Target, low molecular weight phosphotyrosine protein phosphatase: RCLRAKMAEQAPKSVLFVCLGNICRSPIAEAVFRKLVTDQNVSDKWRIDSAATSTYEVGNPPDYRGQNCMKKHGVPMNHVARQVTKEDFVTFDYMLCMDESNLRDLTRKSHQVNNSKAKIELLGSYDPQKQLIIEDPYYGNESDFETVYQQCLRCCRAFLEKAH

Starting nanobody, numbered sequentially along its chain: ELQLVESGGGLVQAGGSLTVSCAASGFTISEVNMHWSRQAPGKERELVATINVNGIIYYADTVKGRFTISRDNAKNTLYLQMNSLKPEDTAMYYCARVEVRRRREIYWGQGTQVTVSG

Computed backbone of the complex, before any changes:
Amino acid sequence: RCLRAKMAEQAPKSVLFVCLGNICRSPIAEAVFRKLVTDQNVSDKWRIDSAATSTYEVGNPPDYRGQNCMKKHGVPMNHVARQVTKEDFVTFDYMLCMDESNLRDLTRKSHQVNNSKAKIELLGSYDPQKQLIIEDPYYGNESDFETVYQQCLRCCRAFLEKAH
Amino acid sequence: ELQLVESGGGLVQAGGSLTVSCAASGFTISEVNMHWSRQAPGKERELVATINVNGIIYYADTVKGRFTISRDNAKNTLYLQMNSLKPEDTAMYYCARVEVRRRREIYWGQGTQVTVSG
């Protein structure tokens, strides 16, 4: 059958957004990036997920303050917190994390994985405004979540432009 | 004083079943997120199963379908029912209390050994 003539198409790229608990920062980054690729009609070119370096919040949905923030901006967000696995280092092209503690943890874990392919970077390294660290808003307020959203938006736009 | 005491570990043949338990004191287990983790010799501790305050449960892919986490609030005790055990399930099993309200902390028990032969 001629329906299979498209088998040579390029495999999707993949990105995992990572933070400490996977309820405040990385779900926002995930949702923002998913909306960007959807709006540009390239969602079929990407696999997108988020995960935590810790077990604090595994099984929980995103923080309600983040949910409210994303609702105000019209960005769908649906996620259940999970921990980073060894398989993630082998299956994702990029692992983009939020702060230096995340980066340290991911780097250490990557050295324990054979054939790790993931590029581990700070998401904030893509920020045109040079705000390298996306601070954890967990013990903060709604304005801290808005700051995280704006940082993630700038960084994800820049990342998408560079990661063709 | 917060205490977590695991018990019920032992030697079991592959394909068998075992239930481990964690008696908690100094706090109420239904008011916090609780989990089981395990650590095999020479390996890092890994998450096995969680249950949060709302009763939402998560399982690691390696145990999903074989293990069941539960709690008995009257006895303030957390359980892990392990079925279809494999040699790779051999590990020290730890109960944990997760605190997130004021600061992020994990309180660990001393563990109970599960050994799967064959």

All structures and binding effects described here are computed, and however reasonable they look, none has been measured.

## Step 1: V100→T

The mutation V100→T, in the binder's CDR3 loop, gives a better predicted binder. Valine rests against target Y56 and forms a backbone hydrogen bond to target Y139. Threonine, similar in shape but carrying a hydroxyl, keeps these contacts and adds packing and a hydrogen bond with target Y138. This addition probably explains the gain, and the variant becomes the baseline.

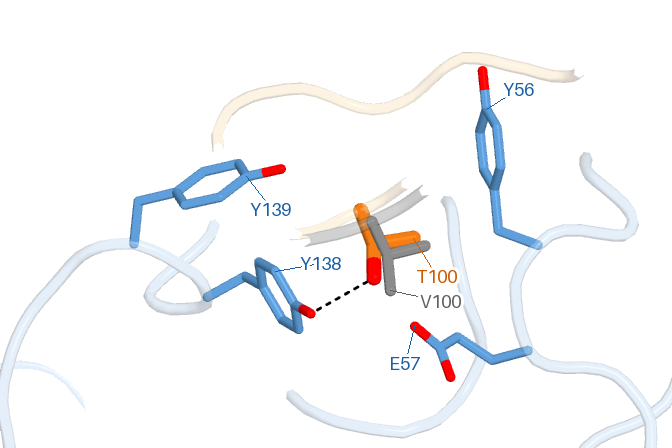
V100→T beside target Y56, Y138 and Y139, with the old side chain gray, the new one orange and target residues blue. These views use one predicted model apiece and draw its polar contacts as dashes; only those that persist from model to model count as bonds in the text.

## Step 2: R104→M

With R104→M in CDR3, the nanobody is expected to be a weaker binder. Arginine lies against target L20, Y56 and Y138, makes a backbone hydrogen bond to Y56, and forms a salt bridge with target D136. Methionine preserves all but the salt bridge, which suggests that the charge matters. The baseline keeps R104.

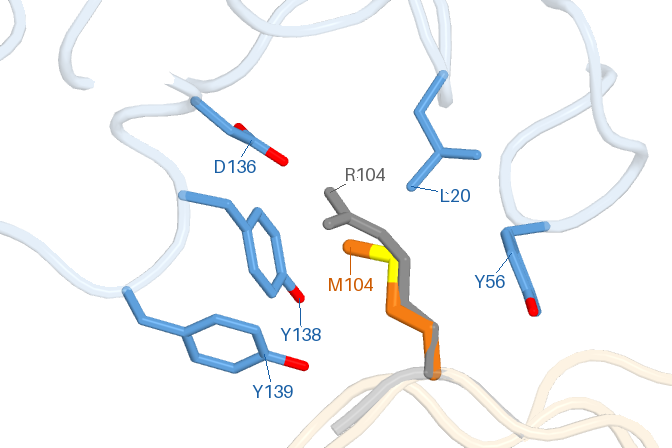
R104→M among target L20, Y56, D136 and Y138.

## Step 3: R103→I and R104→W

Together, the CDR3 mutations R103→I and R104→W make a much poorer predicted binder. In the baseline, binder R103 bonds through its backbone to target Y139, while R104 pairs with target D136. The variant cannot be placed reliably on the target. Tryptophan cannot supply the salt bridge, but the effects of the mutations are not separable, and both are discarded.

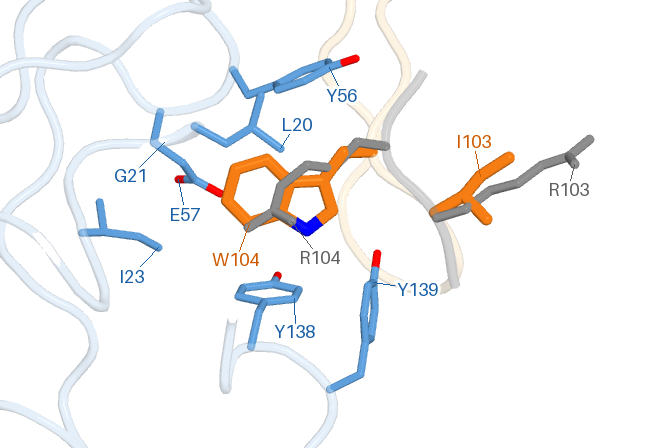
R103→I and R104→W near target L20, Y56, Y138 and Y139.

## Step 4: R101→P

R101→P, also in CDR3, is expected to give a far weaker binder. The arginine only grazes target Y139, and the variant has no dependable binding geometry, so contacts do not explain the loss. Proline may distort the loop that presents binder T100 and R104. The baseline stands.

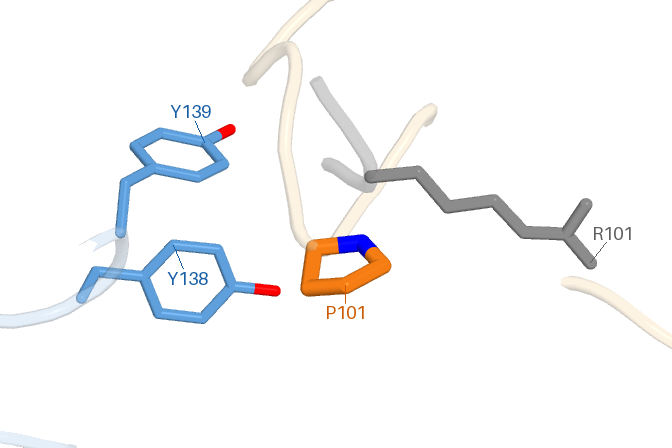
R101→P laid onto the baseline pose, near target Y138 and Y139.

## Step 5: R104→Q

A much poorer predicted binder results from R104→Q. Glutamine is shorter than arginine and neutral, so it cannot form the salt bridge with target D136, and no trustworthy complex emerges. Its polar amide may also suit target L20, Y56 and Y138 less well than methionine does. The mutation is dropped.

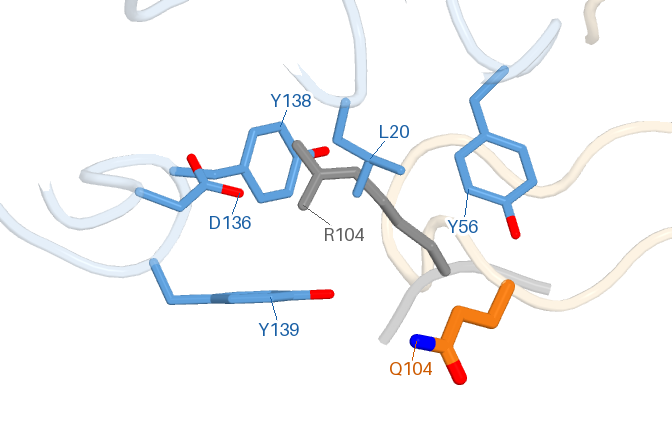
R104→Q with target L20, Y56, D136 and Y138.

## Step 6: R104→E

The charge reversal R104→E is expected to produce a far weaker binder. The variant's placement is uncertain, but in the baseline arrangement its carboxylate would sit near target D136, probably turning attraction into repulsion. Arginine stays.

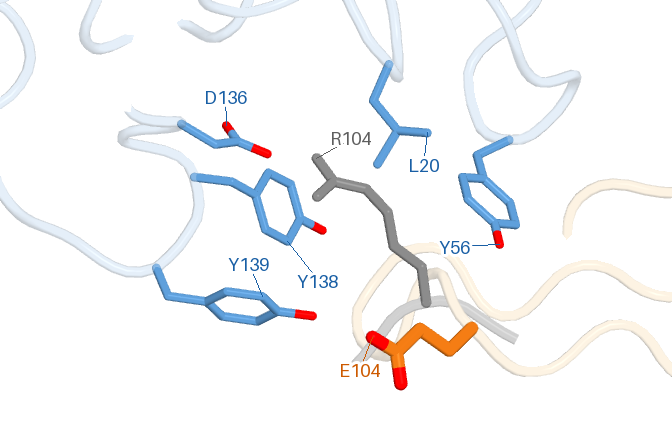
R104→E near target L20, Y56, D136 and Y138.

## Step 7: N33→Q

In CDR1, N33→Q yields a better predicted binder. Asparagine scarcely reaches target Y56, E57 and N60. Glutamine, longer by a methylene, hydrogen-bonds to N60 and to the backbone of Y56, so reach appears to be the advantage. Elsewhere, binder H35 gains packing against target T55, and binder R104 loses its backbone bond to target Y56. Q33 joins T100 in the baseline.

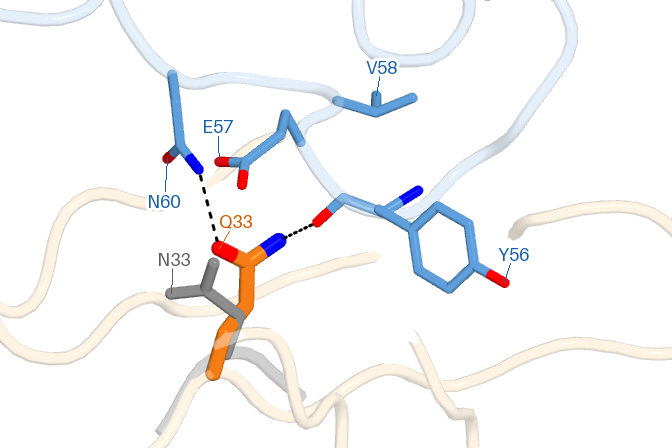
N33→Q facing target Y56, E57, V58 and N60.

## Step 8: R101→G

The R101→G variant is a much poorer predicted binder and is set aside. It has no well-defined position on the target, a loss that the arginine's faint contact with target Y139 does not explain. Glycine loosens a backbone whereas proline restricts it, yet both may disturb the shape of CDR3.

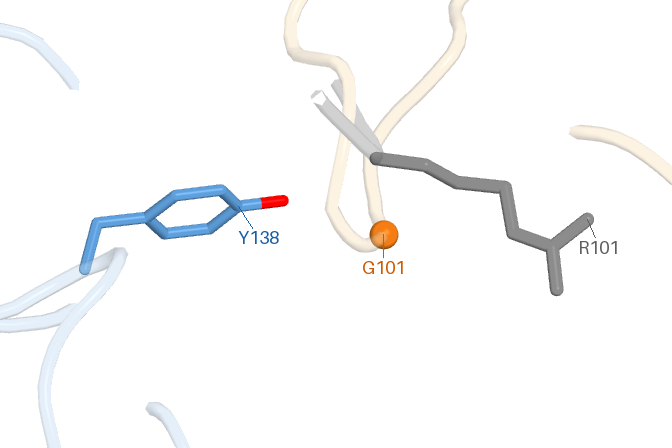
R101→G near target Y138.

## Step 9: R103→F and E105→Y

With R103→F and E105→Y in CDR3, the design is expected to be a stronger binder. F103 retains the backbone hydrogen bond to target Y139, and Y105, like the glutamate, only brushes target Y56. Binder H35 gains a hydrogen bond to the backbone of target T55. Meanwhile, binder Q33 loses its bond to the backbone of target Y56, and binder R104 loses a backbone bond to target Y139.

These shifts offer no clear explanation, and neither mutation can be credited alone. Both enter the baseline.

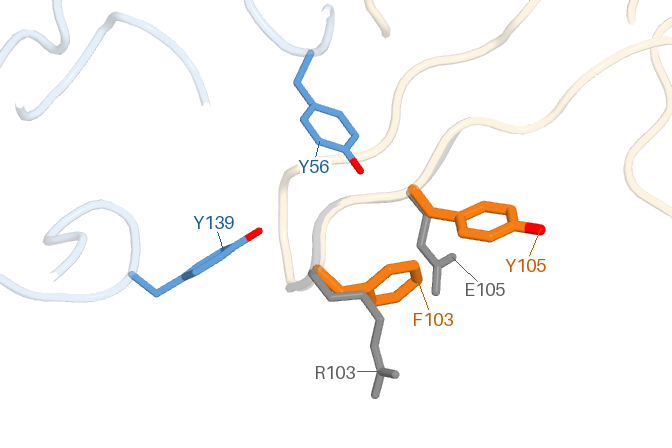
R103→F and E105→Y with target Y56 and Y139.

## Step 10: R104→S

R104→S makes a far poorer predicted binder. No reliable complex is obtained, and serine is presumably too short to cover target L20, Y56 and Y138, besides lacking a charge for target D136. The baseline is unchanged.

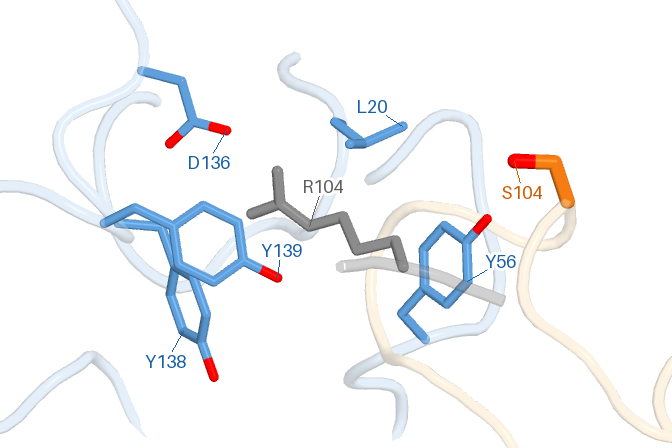
R104→S laid onto the baseline pose, among target L20, Y56, D136 and Y138.

## Step 11: E99→L

After E99→L in CDR3, the nanobody is expected to be a much weaker binder. The glutamate has only marginal contact with target Y56, and the variant's binding mode is unresolved, so the contacts give no reason. E99 may support the loop's conformation, and it is retained.

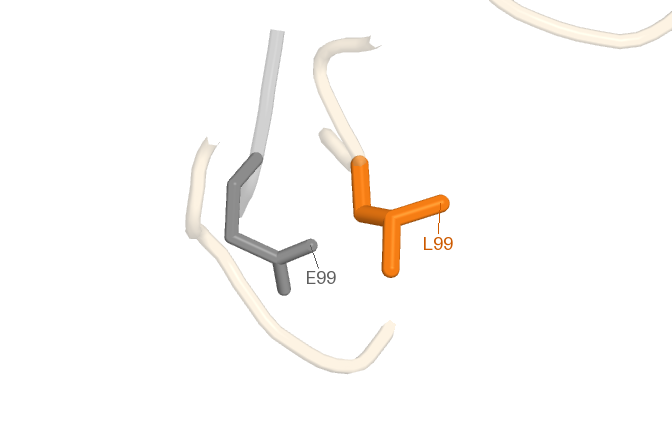
E99→L, with no target residue close enough to be drawn.

## Step 12: Y58→R and R101→K

Combining Y58→R in CDR2 with R101→K in CDR3 gives a much poorer predicted binder. Binder Y58 lies against target V58 and G59, and binder R101 skims target Y139, but the variant cannot be positioned with any certainty. Losing the aromatic ring, the guanidinium at 101, or both could be responsible. Neither mutation is kept.

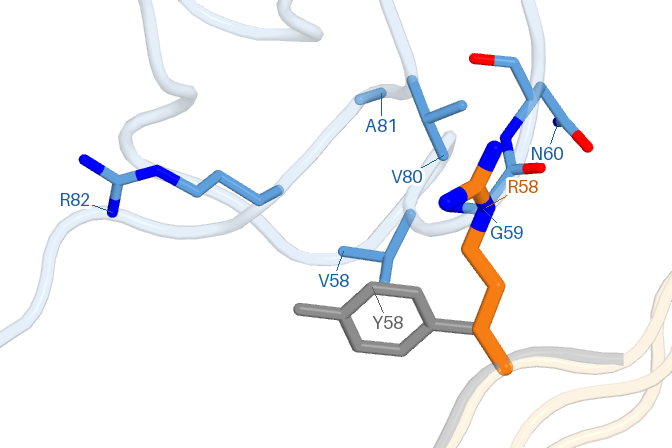
Y58→R laid onto the baseline pose, near target V58, G59 and R82.

## Step 13: Q33→N

The reversion Q33→N is expected to give a far weaker binder. In the current baseline, glutamine hydrogen-bonds to target N60 and the backbone of target V58. Asparagine falls short of these partners, and binder H35 also loses its bond to the backbone of target T55. This supports the inference that length matters, and Q33 remains.

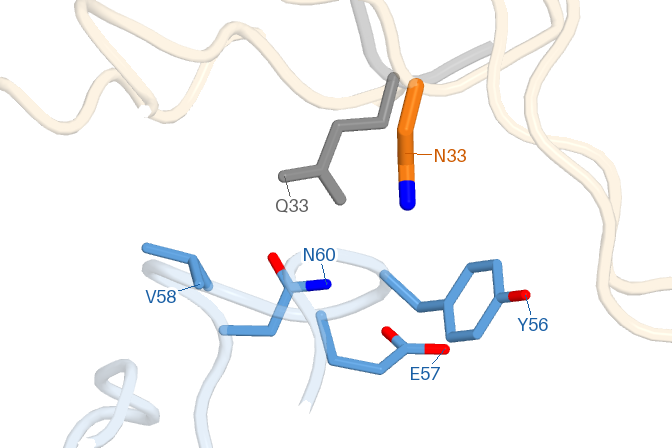
Q33→N opposite target Y56, E57, V58 and N60.

## Step 14: T50→I

T50→I, in CDR2, leaves a much poorer predicted binder. Threonine sits against target V58, and the larger isoleucine contacts target T55 as well. However, binder Q33 trades its bonds to target V58 and N60 for a bond to the T55 backbone, which binder H35 loses. Although binder R104 regains a backbone bond to target Y139, the extra bulk seems to upset the neighboring polar network. The baseline keeps T50.

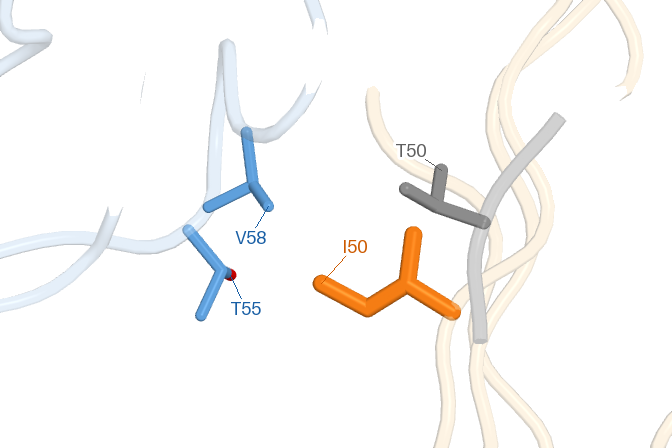
T50→I against target T55 and V58.

## Step 15: R104→Y and I106→M

The CDR3 pair R104→Y and I106→M is expected to make a weaker binder. Tyrosine keeps the packing with target L20, Y56 and Y138 and adds contact and a hydrogen bond with target E57, but the salt bridge to target D136 disappears. M106 rests on target Y56 as isoleucine does.

Binder Q33 and H35 exchange their bonds to the target V58 and T55 backbones for contacts with target Y56, and binder T50 loses contact with V58. The missing salt bridge is a plausible cause, as in step 2, though M106 may contribute. Both mutations are dropped.

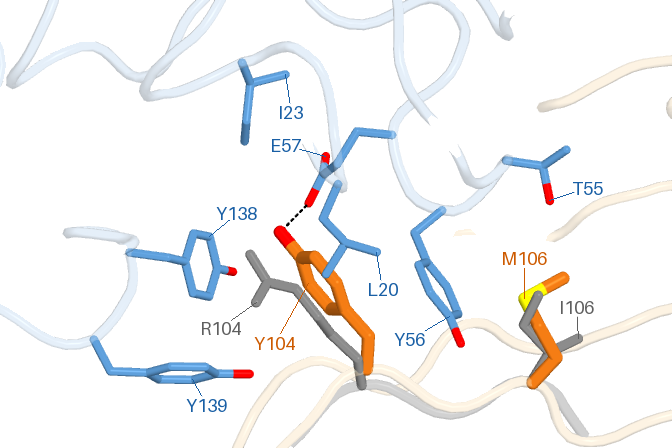
R104→Y and I106→M among target L20, Y56, E57 and Y138.

## Step 16: I56→W

With I56→W in CDR2, the design is about as good a predicted binder as the baseline. Isoleucine hardly meets target G59, whereas tryptophan reaches target P61 and lies against it. This apparently peripheral contact brings no clear benefit, so binder I56 stays.

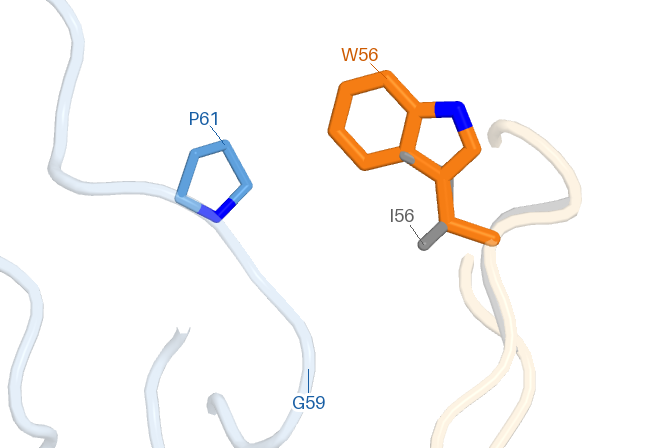
I56→W beside target G59 and P61.

## Step 17: Y58→W

Y58→W is expected to give a binder of similar strength. Either ring covers target V58 and G59, suggesting that both aromatics suit this surface. Binder Q33 gains a bond to the target Y56 backbone, while binder H35 loses its bond to the target T55 backbone and binder T50 its packing with target V58. The baseline keeps tyrosine.

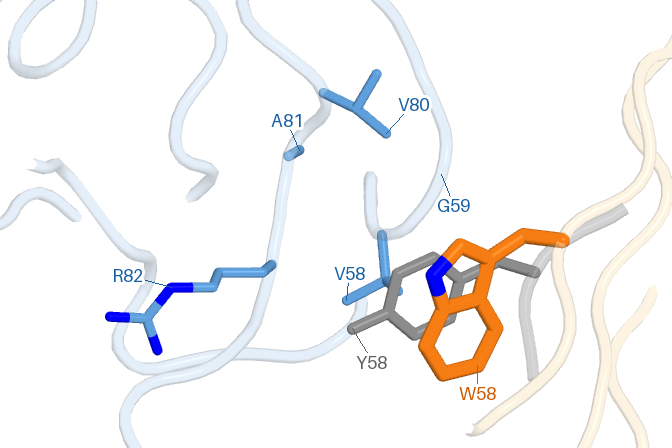
Y58→W near target V58, G59, V80, A81 and R82.

## The resulting design

The best design carries N33→Q, V100→T, R103→F and E105→Y and is a far better predicted binder than the starting nanobody.

Its sequence is: ELQLVESGGGLVQAGGSLTVSCAASGFTISEVQMHWSRQAPGKERELVATINVNGIIYYADTVKGRFTISRDNAKNTLYLQMNSLKPEDTAMYYCARVETRRFRYIYWGQGTQVTVSG

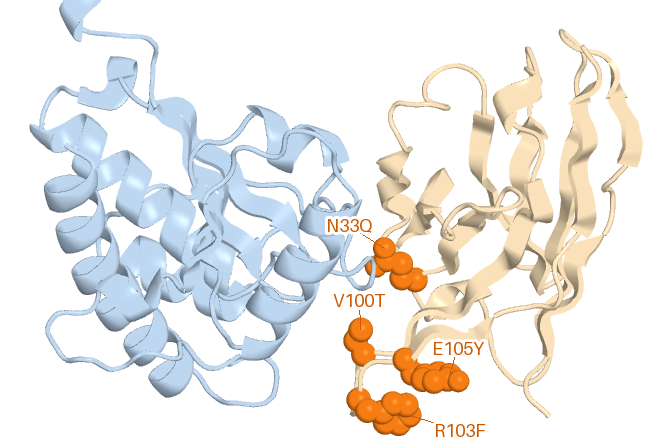
The final complex, with the target pale blue, the binder pale orange and the mutated side chains as orange spheres.

The predictions favor a binder that grips the target's loops through both packing and well-placed polar groups. In CDR3, position 104 is best served by arginine, which can lie along target L20, Y56 and Y138 while pairing with D136. Position 100 benefits from a small hydroxyl-bearing side chain that bonds to target Y138. Binder V98 and I106 provide nonpolar cover for target Y56, and binder F103 and Y105 are favored as a pair.

Along the target's T55 to N60 loop, the predictions prefer the reach of glutamine at binder position 33, alongside hydrogen bonds from binder H35 and N52, a compact threonine at 50 and an aromatic ring at 58. In the framework, L47 contacts target V58 and E44 bonds to target Q112.

The changes to avoid, on these predictions, are replacing binder R104, shortening Q33 and putting a bulkier nonpolar residue at 50. Binder E99 and R101 are also best preserved: they make little contact with the target, yet every variant that alters either is expected to be a much weaker binder.